# An antibody Fv against a Microbacterium protein

The surface covered by this antibody Fv consists mainly of two helical stretches and the loop that joins them, where nonpolar and charged side chains lie close together. It belongs to the protein-tyrosine-phosphatase-like N-terminal domain-containing protein of Microbacterium. All structures and binding effects described here are computed predictions, not laboratory measurements.

Target sequence, which may represent a single domain: MPHRTPEETVSIEEIAERLRPRFPEVPEETVRSVVEDSFDELHDAHVRDFVAVLVEKQAKKRLKAL

Starting Fv: VH: QVQLVQSGAEVKKPGSSVKVSCKASGYTSSKYYLHWVRQAPGQGLEWMGIIYVKLGLDYYNQRFKGRVTITADESTSTAYMELSSLRSEDTAVYYCARDDDSGTFLAYWGQGTLVTVSS VL: DIVMTQTPLSLSVTPGQPASISCRSSQSLLRSDGENNLHWYLQKPGQSPQLLIYKVSNRASGVPDRFSGSGSGTDFTLKISRVEAEDVGVYYCMQRYKAPITFGQGTKLEIK

The predicted pose of the binder on its target:
Amino acid sequence: MPHRTPEETVSIEEIAERLRPRFPEVPEETVRSVVEDSFDELHDAHVRDFVAVLVEKQAKKRLKAL
Amino acid sequence: QVQLVQSGAEVKKPGSSVKVSCKASGYTSSKYYLHWVRQAPGQGLEWMGIIYVKLGLDYYNQRFKGRVTITADESTSTAYMELSSLRSEDTAVYYCARDDDSGTFLAYWGQGTLVTVSS
Amino acid sequence: DIVMTQTPLSLSVTPGQPASISCRSSQSLLRSDGENNLHWYLQKPGQSPQLLIYKVSNRASGVPDRFSGSGSGTDFTLKISRVEAEDVGVYYCMQRYKAPITFGQGTKLEIK
């Protein structure tokens, strides 16, 4: 399990909650998993304070492709 | 050694568009973030936006209200910034800049491209 | 947006004397891990900006130890213990805590 900061955990939760109503047919756990995978995909989480806006874009893109 | 080389100066009329290029060398991976920052004459620095080159994921300063488009061509190691509906206050030096390996600060800067908007 | 405010905006210093530049953010830049995403750049005349200090107090490679940074939260300071002619230029603080990235207005340092 990758380690995440409290800020990253909150960001993942906030993004998942924003995306859930846009994809009502997708299980909540799947929405969260896609957000987490998108976070990890943006490589080297050192750009953490900035990356949340890009994570949401990538997660939305992946959810649309389901 | 990473180097960022930008296209040459441009003179543009109000209402037109400009597209500035930024060619990266000394690096073979697309796993990096590239930013665009501008500086009007005698003024401070203004961040315009970012792209994660590998995924083509872009994000913009809302101040530009959709006038900015940042793209990248991985095959040529070249990024582009296009600014549309130009006005005189868009006269500035435009820089591309790349993060350090840890994504902490803007480590590598292009030489800047002067864009002059005059009627 | 996080507003970064620098003071003074202009500074004229006799060579060998100290200089101090203040940067204040409109909201805290402090993360739960204790780091502040506040950085200092110098733009020498006719050049692109170059990094001086990252994460408040860490000197970039090749930066003399007469440059130091301090602060936390909303208040940050860059100090030059002995100003030299090569230090002329405009100094910017930059926050990278939240998008959009924002810079202070700049402090122009000149030699008297």
């Amino acid at each position: 399990m990758p380690h995440r900061t409290p800020e990253e955990t909150v960001s993942i939760e906030e993004i998942a909650e924003r995306l859930r109503p846009r994809f009502p047919e997708v299980p909540e756990e799947t929405v969260r998993s896609v957000v987490e995978d998108s976070f990890d995909e943006l490589h080297d989480a050192h750009v953490r304070d900035f990356v949340a806006v890009l994570v949401e874009k990538q997660a939305k893109k992946r959810l649309k492709a389901l | 050694q990473v180097q960022l080389v930008q296209s040459g100066a441009e003179v543009k009329k109000p209402g037109s568009s400009v597209k500035v290029s930024c060619k990266a060398s000394g690096y073979t991976s697309s796993k990096y973030y590239l930013h665009w920052v501008r500086q009007a004459p005698g003024q401070g620095l203004e961040w315009m936006g970012i792209i994660y080159v590998k995924l083509g994921l872009d994000y913009y300063n809302q101040r530009f209200k959709g006038r900015v488009t940042i793209t990248a061509d991985e095959s040529t190691s070249t990024a582009y910034m296009e600014l549309s509906s130009l006005r005189s206050e868009d006269t500035a030096v435009y820089y591309c800049a790349r993060d350090d390996d840890s994504g902490t600060f803007l480590a590598y800067w292009g030489q800047g491209t002067l864009v002059t908007v005059s009627s | 947006d996080i507003v970064m405010t620098q003071t003074p905006l202009s500074l004229s210093v006799t060579p060998g004397q100290p200089a101090s530049i203040s940067c204040r953010s409109s909201q805290s830049l402090l993360r739960s891990d204790g780091e502040n995403n506040l950085h200092w750049y110098l733009q020498k005349p006719g050049q692109s900006p170059q990094l001086l200090i990252y994460k408040v107090s860490n000197r970039a490679s090749g930066v003399p130890d007469r440059f130091s940074g301090s602060g936390s939260g909303t208040d940050f300071t860059l100090k030059i213990s002995r100003v030299e002619a090569e230090d002329v230029g405009v100094y910017y603080c930059m926050q990278r805590y939240k998008a959009p990235i924002t810079f202070g207005q700049g402090t122009k340092l000149e030699i008297k």

Numbering is sequential along each chain and follows no antibody scheme. Each mutant is made from the baseline, the best design so far, and compared with it.

In the starting complex, heavy-chain CDR-H1 and CDR-H2 cover target Leu42, Val53 and Leu54. Target Phe50 is surrounded by heavy-chain Trp47 and Ile50 and light-chain Ala99 and Ile101, while light-chain CDR-L1 makes polar contacts with target Glu7 and Asp49.

## Heavy-chain tyrosines and the light-chain rim

Heavy-chain Y33F + L34I, in CDR-H1, is predicted to be tolerated, with no clear gain. Heavy-chain Tyr33 rests against target Val47 and Leu54 and hydrogen-bonds to the backbone of target Leu42. Phenylalanine lacks the hydroxyl and loses that bond but keeps the nonpolar contacts, which suggests that the ring matters more. Neither side chain at heavy-chain position 34 steadily touches the target, and elsewhere light-chain Arg96 gains a salt bridge to target Asp49. The baseline is unchanged.

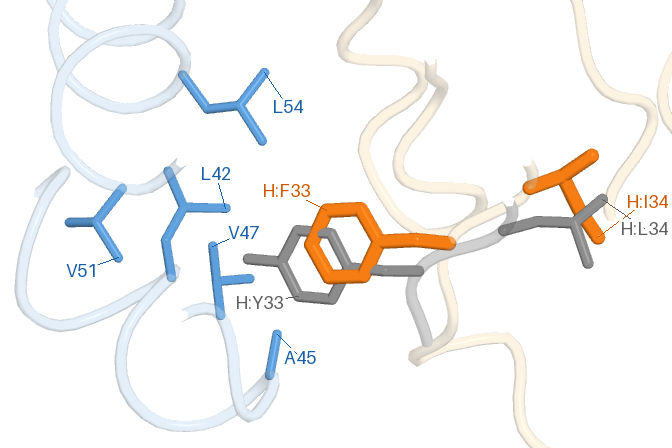
Heavy-chain Y33F + L34I is shown with target Leu42, Val47 and Leu54, with old side chains in gray, new ones in orange and target residues in blue. Only one of the repeated predictions is pictured each time, with dashes for its possible hydrogen bonds; the text follows the consensus of the predictions, so the two can differ.

The mutant heavy-chain Y59T + light-chain S32Y scores about level with the baseline. In CDR-H2, threonine keeps the tyrosine's contact with target Val53 and also reaches target Leu54, so an aromatic ring seems dispensable here. In CDR-L1, tyrosine lies against target Glu7, where serine makes hydrogen bonds. Target Asp49 loses its bond to light-chain Asn37 but pairs with light-chain Arg96. Neither substitution is kept.

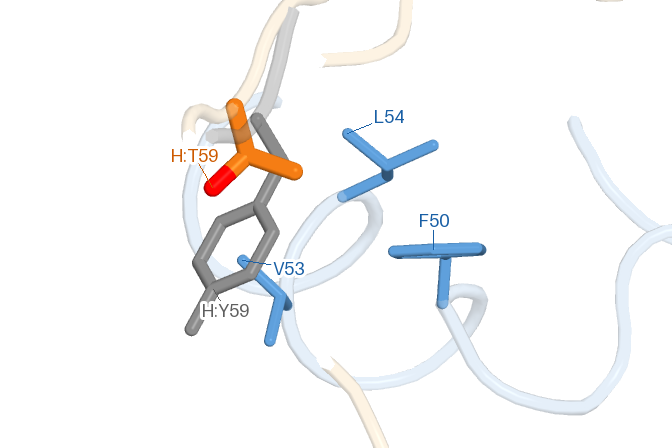
Heavy-chain Y59T is shown with target Phe50, Val53 and Leu54.

Heavy-chain G103Q + light-chain R31Y leaves predicted binding essentially unchanged. The CDR-H3 position only grazes target His46 in either form. Light-chain Arg31 gives up its salt bridge to target Asp49, and the tyrosine leans on target Arg48 instead. The hydrogen bond from light-chain Asn37 also disappears, while light-chain Asp33 pairs with target Arg48. This polar rim appears to have several comparable arrangements, and the baseline stays.

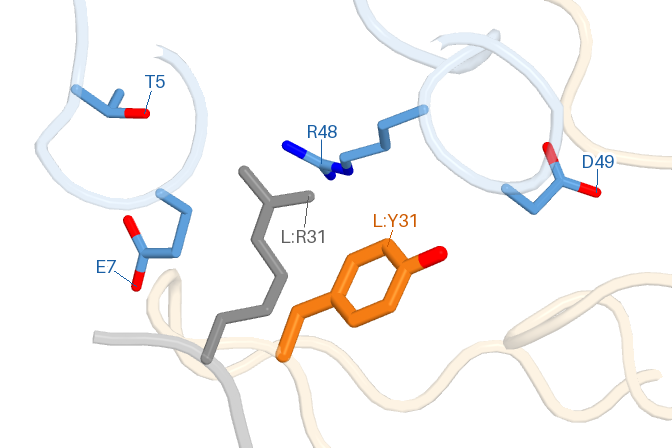
Light-chain R31Y is shown with target Glu7, Arg48 and Asp49.

## CDR-H2 and the target helices

Heavy-chain I50L + D58L is predicted to weaken binding. In the baseline, heavy-chain Ile50 touches target Phe50, and heavy-chain Asp58 holds target Lys57 through a salt bridge and a backbone hydrogen bond. Leucine cannot replace the charge of aspartate, and it branches differently from isoleucine. Either change could be responsible, and the mutant has no reliably modelled binding arrangement to inspect. Both are discarded.

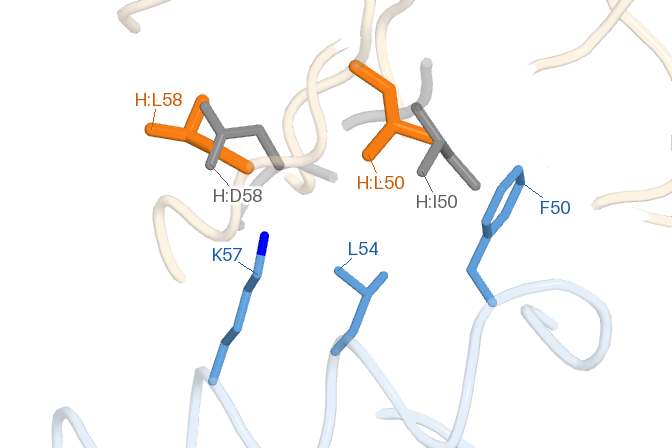
Heavy-chain I50L + D58L is shown with target Phe50, Leu54 and Lys57.

With heavy-chain Y52M, the Fv is less likely to bind, by the model. Heavy-chain Tyr52 lies against target Leu42. Methionine is also hydrophobic, but its flexible chain may be a poor replacement for a broad, rigid ring. This remains an inference, since the mutant cannot be placed on the target with confidence. The tyrosine stays.

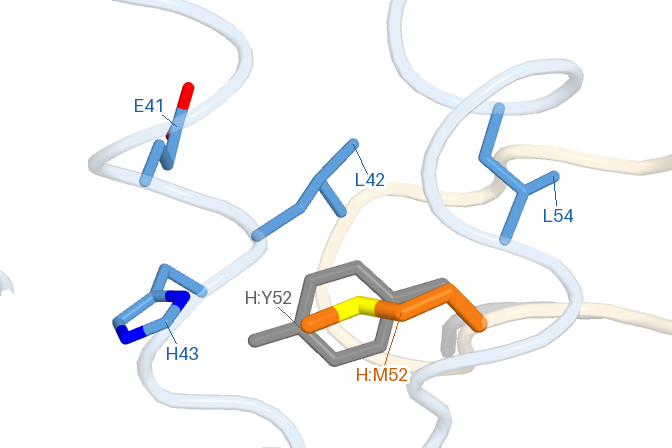
Heavy-chain Y52M is shown with target Glu41, Leu42, His43 and Leu54.

Heavy-chain L57Q + light-chain Y97R is computed to be unfavorable. Heavy-chain Leu57 contacts target Leu42 and Gln58, whereas light-chain Tyr97, in CDR-L3, has no lasting target contact. A polar amide may suit the target leucine poorly, but the arginine could also disturb its own loop. The mutant complex is too uncertain to separate these effects, and the pair is dropped.

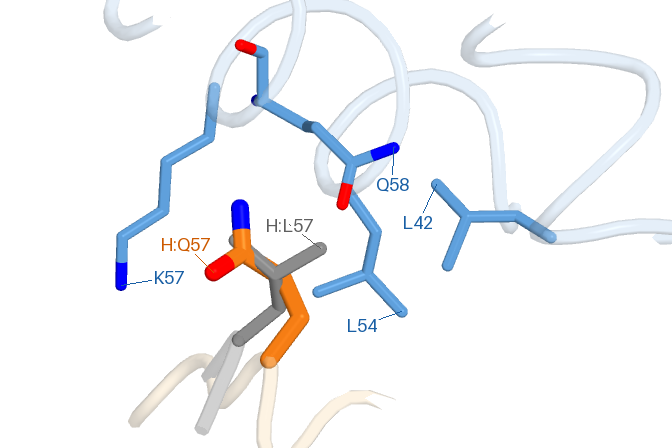
Heavy-chain L57Q is shown with target Leu42, Leu54, Lys57 and Gln58.

Heavy-chain Y33F + Y59W scores below the baseline and is not retained. The substitutions remove the hydroxyl that bonds to target Leu42 and enlarge the ring beside target Val53, and no dependable complex emerges. Because Y33F is tolerated alongside L34I, suspicion falls on the tryptophan, which may be too bulky for this site. Neither substitution is tested alone, however.

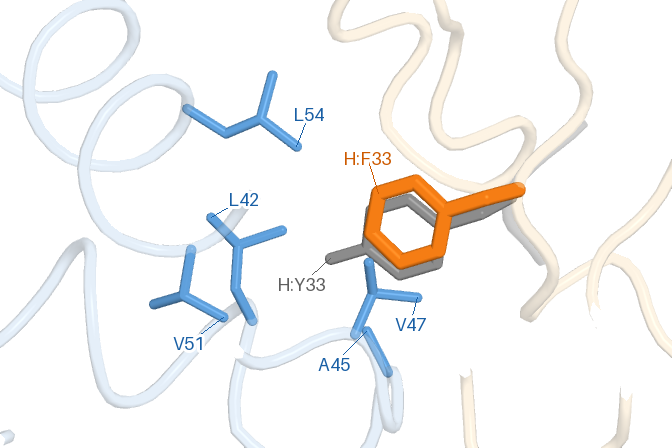
Heavy-chain Y33F is shown with target Leu42, Val47 and Leu54.

## Around target Phe50 and Leu42

Light-chain R96Y, in CDR-L3, is computed to be neutral. Arginine only brushes target Val47 and Asp49, while tyrosine settles against target Val47 and Phe50. Heavy-chain Phe105 also gains contact with target Val47. The contacts do not explain why this extra packing brings no predicted benefit, and the starting design remains the baseline.

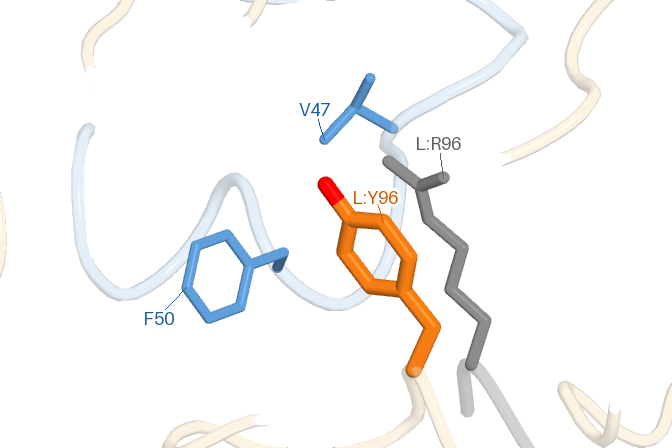
Light-chain R96Y is shown with target Val47 and Phe50.

Heavy-chain L57W is predicted to strengthen binding. Tryptophan keeps the leucine's contacts with target Leu42 and Gln58 and extends to target Ser38, Glu41 and Leu54. The likely advantage is that the broad indole covers more of both helices while remaining largely nonpolar, a reading consistent with the result for the glutamine-containing mutant.

The rest of the interface shifts as well. Heavy-chain His35 meets target Phe50, light-chain Asp33 pairs with target Arg48, and light-chain Arg96 moves against target Asp49. Light-chain Arg31 and Asn37 release that aspartate, and light-chain Ser32 loses its backbone bond to target Glu7. The L57W mutant becomes the baseline.

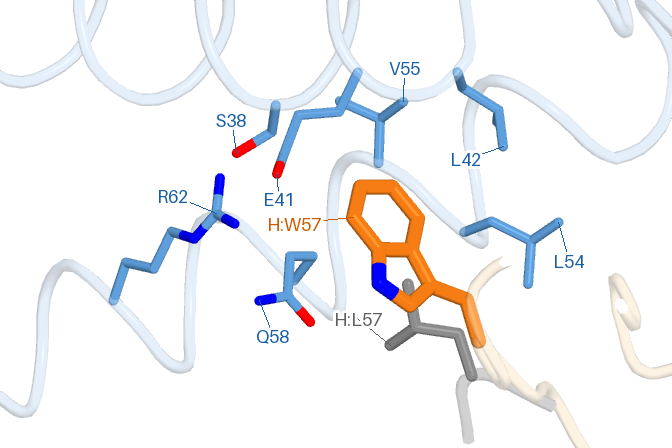
Heavy-chain L57W is shown with target Ser38, Glu41, Leu42, Leu54 and Gln58.

## Across the heavy-chain loops

Heavy-chain T104V makes no appreciable difference to predicted binding. It exchanges a hydroxyl for a methyl group in CDR-H3, where neither residue makes sustained contact with the target. A change of polarity with so little change of shape probably goes unfelt at the interface. Threonine is retained.

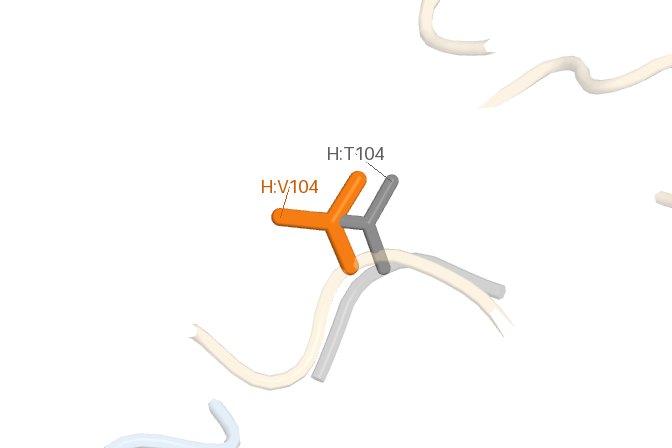
Heavy-chain T104V is shown, with no target residue near enough to draw.

Heavy-chain K31H is predicted to be tolerated. The CDR-H1 lysine forms a salt bridge with target Asp44, which the shorter, mostly uncharged histidine scarcely reaches. The bridge thus seems to contribute little, as often happens when water can solvate the separated charges. With no gain, the baseline stands.

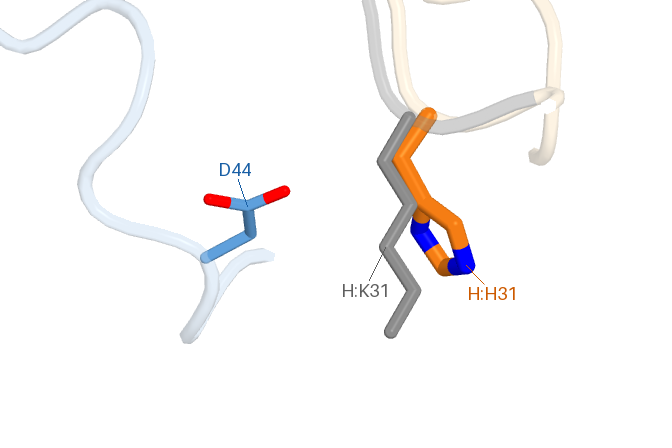
Heavy-chain K31H is shown with target Asp44.

Heavy-chain Y59N is predicted to be severely damaging. Tyrosine covers target Val53 in the baseline, and with asparagine the model finds no convincing arrangement of the complex. Smaller size alone is an unlikely cause, since threonine is tolerated, although in a double mutant of the earlier baseline. Tyrosine and threonine both offer nonpolar surface that asparagine largely lacks, while tryptophan may offer it in too bulky a form. The substitution is rejected.

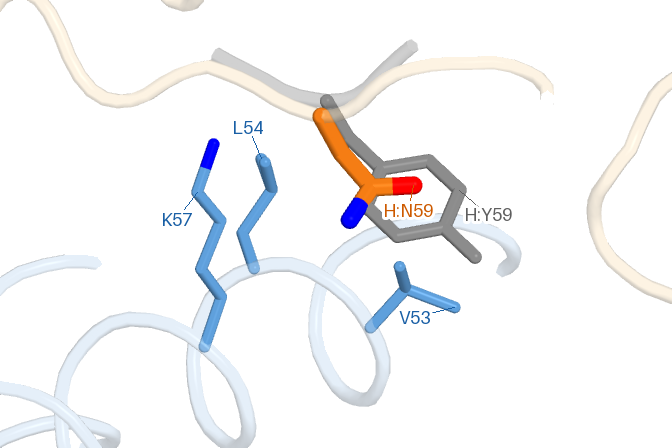
Heavy-chain Y59N is shown with target Val53, Leu54 and Lys57.

## Where both chains meet the target

Light-chain S32Q + R96V is computed to be favorable. Light-chain position 32 makes only glancing contact with target Glu7, before and after. In this baseline light-chain Arg96 forms a salt bridge with target Asp49, which valine exchanges for a light touch on target Phe50. Heavy-chain Phe105 replaces heavy-chain His35 against that ring, and heavy-chain Tyr33 reaches target Val51. At the rim, light-chain Arg31 pairs with target Glu7 as light-chain Asp33 releases target Arg48.

A small nonpolar residue may let its neighbors settle in a way that arginine and tyrosine do not, but the gain cannot be assigned to either substitution alone. Both join the baseline.

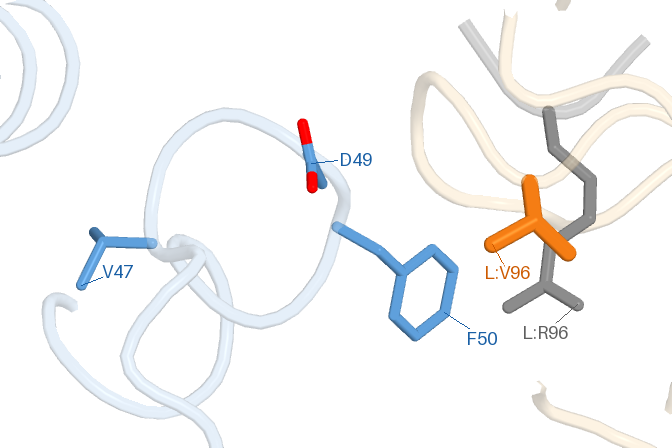
Light-chain R96V is shown with target Val47, Asp49 and Phe50.

Heavy-chain H35F + light-chain P100Q scores above the baseline. Neither original residue steadily contacts the target at this stage. The new CDR-H1 phenylalanine meets target Phe50, while the CDR-L3 glutamine remains unengaged. Heavy-chain Tyr33 shifts from target Val51 to Phe50, heavy-chain Ile50 reaches target Leu54, and heavy-chain Lys54 meets target Asp44. The newly acquired contacts of heavy-chain Phe105 and light-chain Arg31 are lost.

A more hydrophobic lining around target Phe50 is a plausible explanation, although replacing proline could also help by altering CDR-L3. The pair is carried forward.

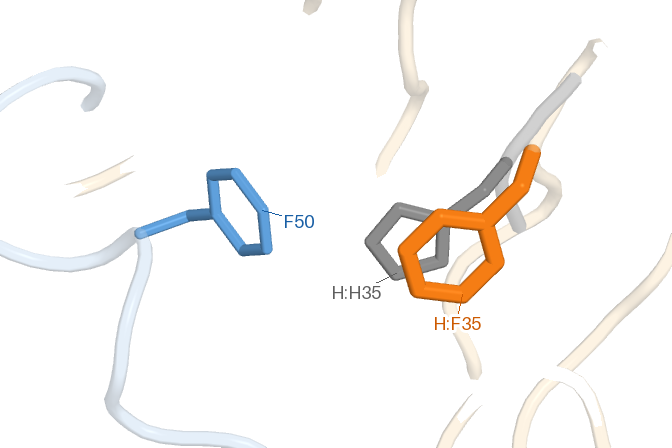
Heavy-chain H35F is shown with target Phe50.

Heavy-chain Y33A is predicted to weaken binding. The tyrosine now touches target Ala45, Val47, Phe50 and Leu54 and hydrogen-bonds to the backbone of target Val47. Alanine maintains none of this, and heavy-chain Ile50 and Lys54 lose their added packing. New contacts from heavy-chain Trp57 to target Val55 and from heavy-chain Tyr59 to target Phe50 apparently fail to compensate. Given the earlier tolerance of Y33F + L34I, the missing ring is the likelier cause. The baseline keeps its tyrosine.

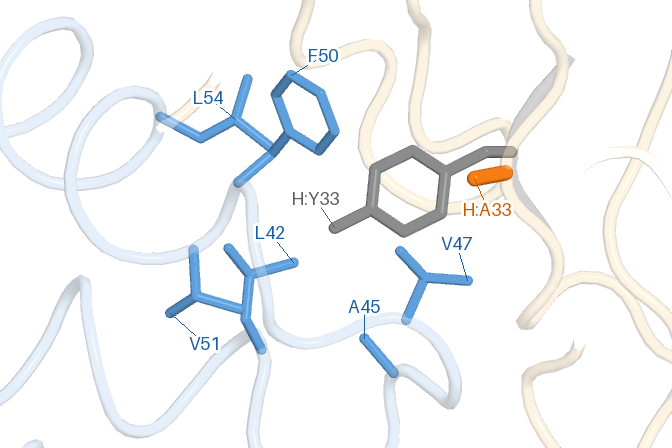
Heavy-chain Y33A is shown with target Ala45, Val47, Phe50 and Leu54.

## The whole interface

The best design carries heavy-chain H35F + L57W and light-chain S32Q + R96V + P100Q. It scores far above the starting Fv, and its interface is modelled with confidence.

Final Fv: VH: QVQLVQSGAEVKKPGSSVKVSCKASGYTSSKYYLFWVRQAPGQGLEWMGIIYVKLGWDYYNQRFKGRVTITADESTSTAYMELSSLRSEDTAVYYCARDDDSGTFLAYWGQGTLVTVSS VL: DIVMTQTPLSLSVTPGQPASISCRSSQSLLRQDGENNLHWYLQKPGQSPQLLIYKVSNRASGVPDRFSGSGSGTDFTLKISRVEAEDVGVYYCMQVYKAQITFGQGTKLEIK

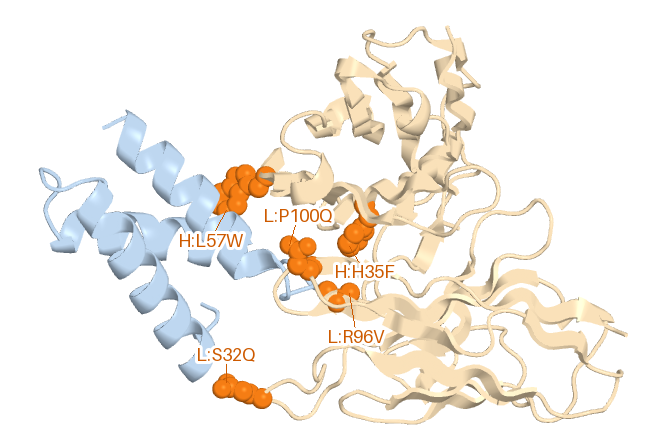
The final complex is shown with the target in pale blue, the Fv in pale orange and side chains that differ from the start as orange spheres.

The predictions favor a nonpolar enclosure for target Phe50, formed by heavy-chain Tyr33, Phe35, Trp47 and Ile50 and light-chain Val96, Ala99 and Ile101. Support for Phe35 and Val96 comes only from paired substitutions. Over target Leu42 and Leu54, the predictions favor aromatic side chains: tyrosines at heavy-chain positions 33 and 52, and tryptophan at heavy-chain position 57, the one gain traced to a single substitution. Heavy-chain position 59 appears to need nonpolar surface against target Val53, with no more bulk than tyrosine.

Polar contacts to target Glu7, Asp44 and Asp49 seem more exchangeable, although the pairing of heavy-chain Asp58 with target Lys57 is worth preserving until tested alone. The clearest substitutions to avoid, by the model, are alanine at heavy-chain position 33, methionine at heavy-chain position 52 and, above all, asparagine at heavy-chain position 59.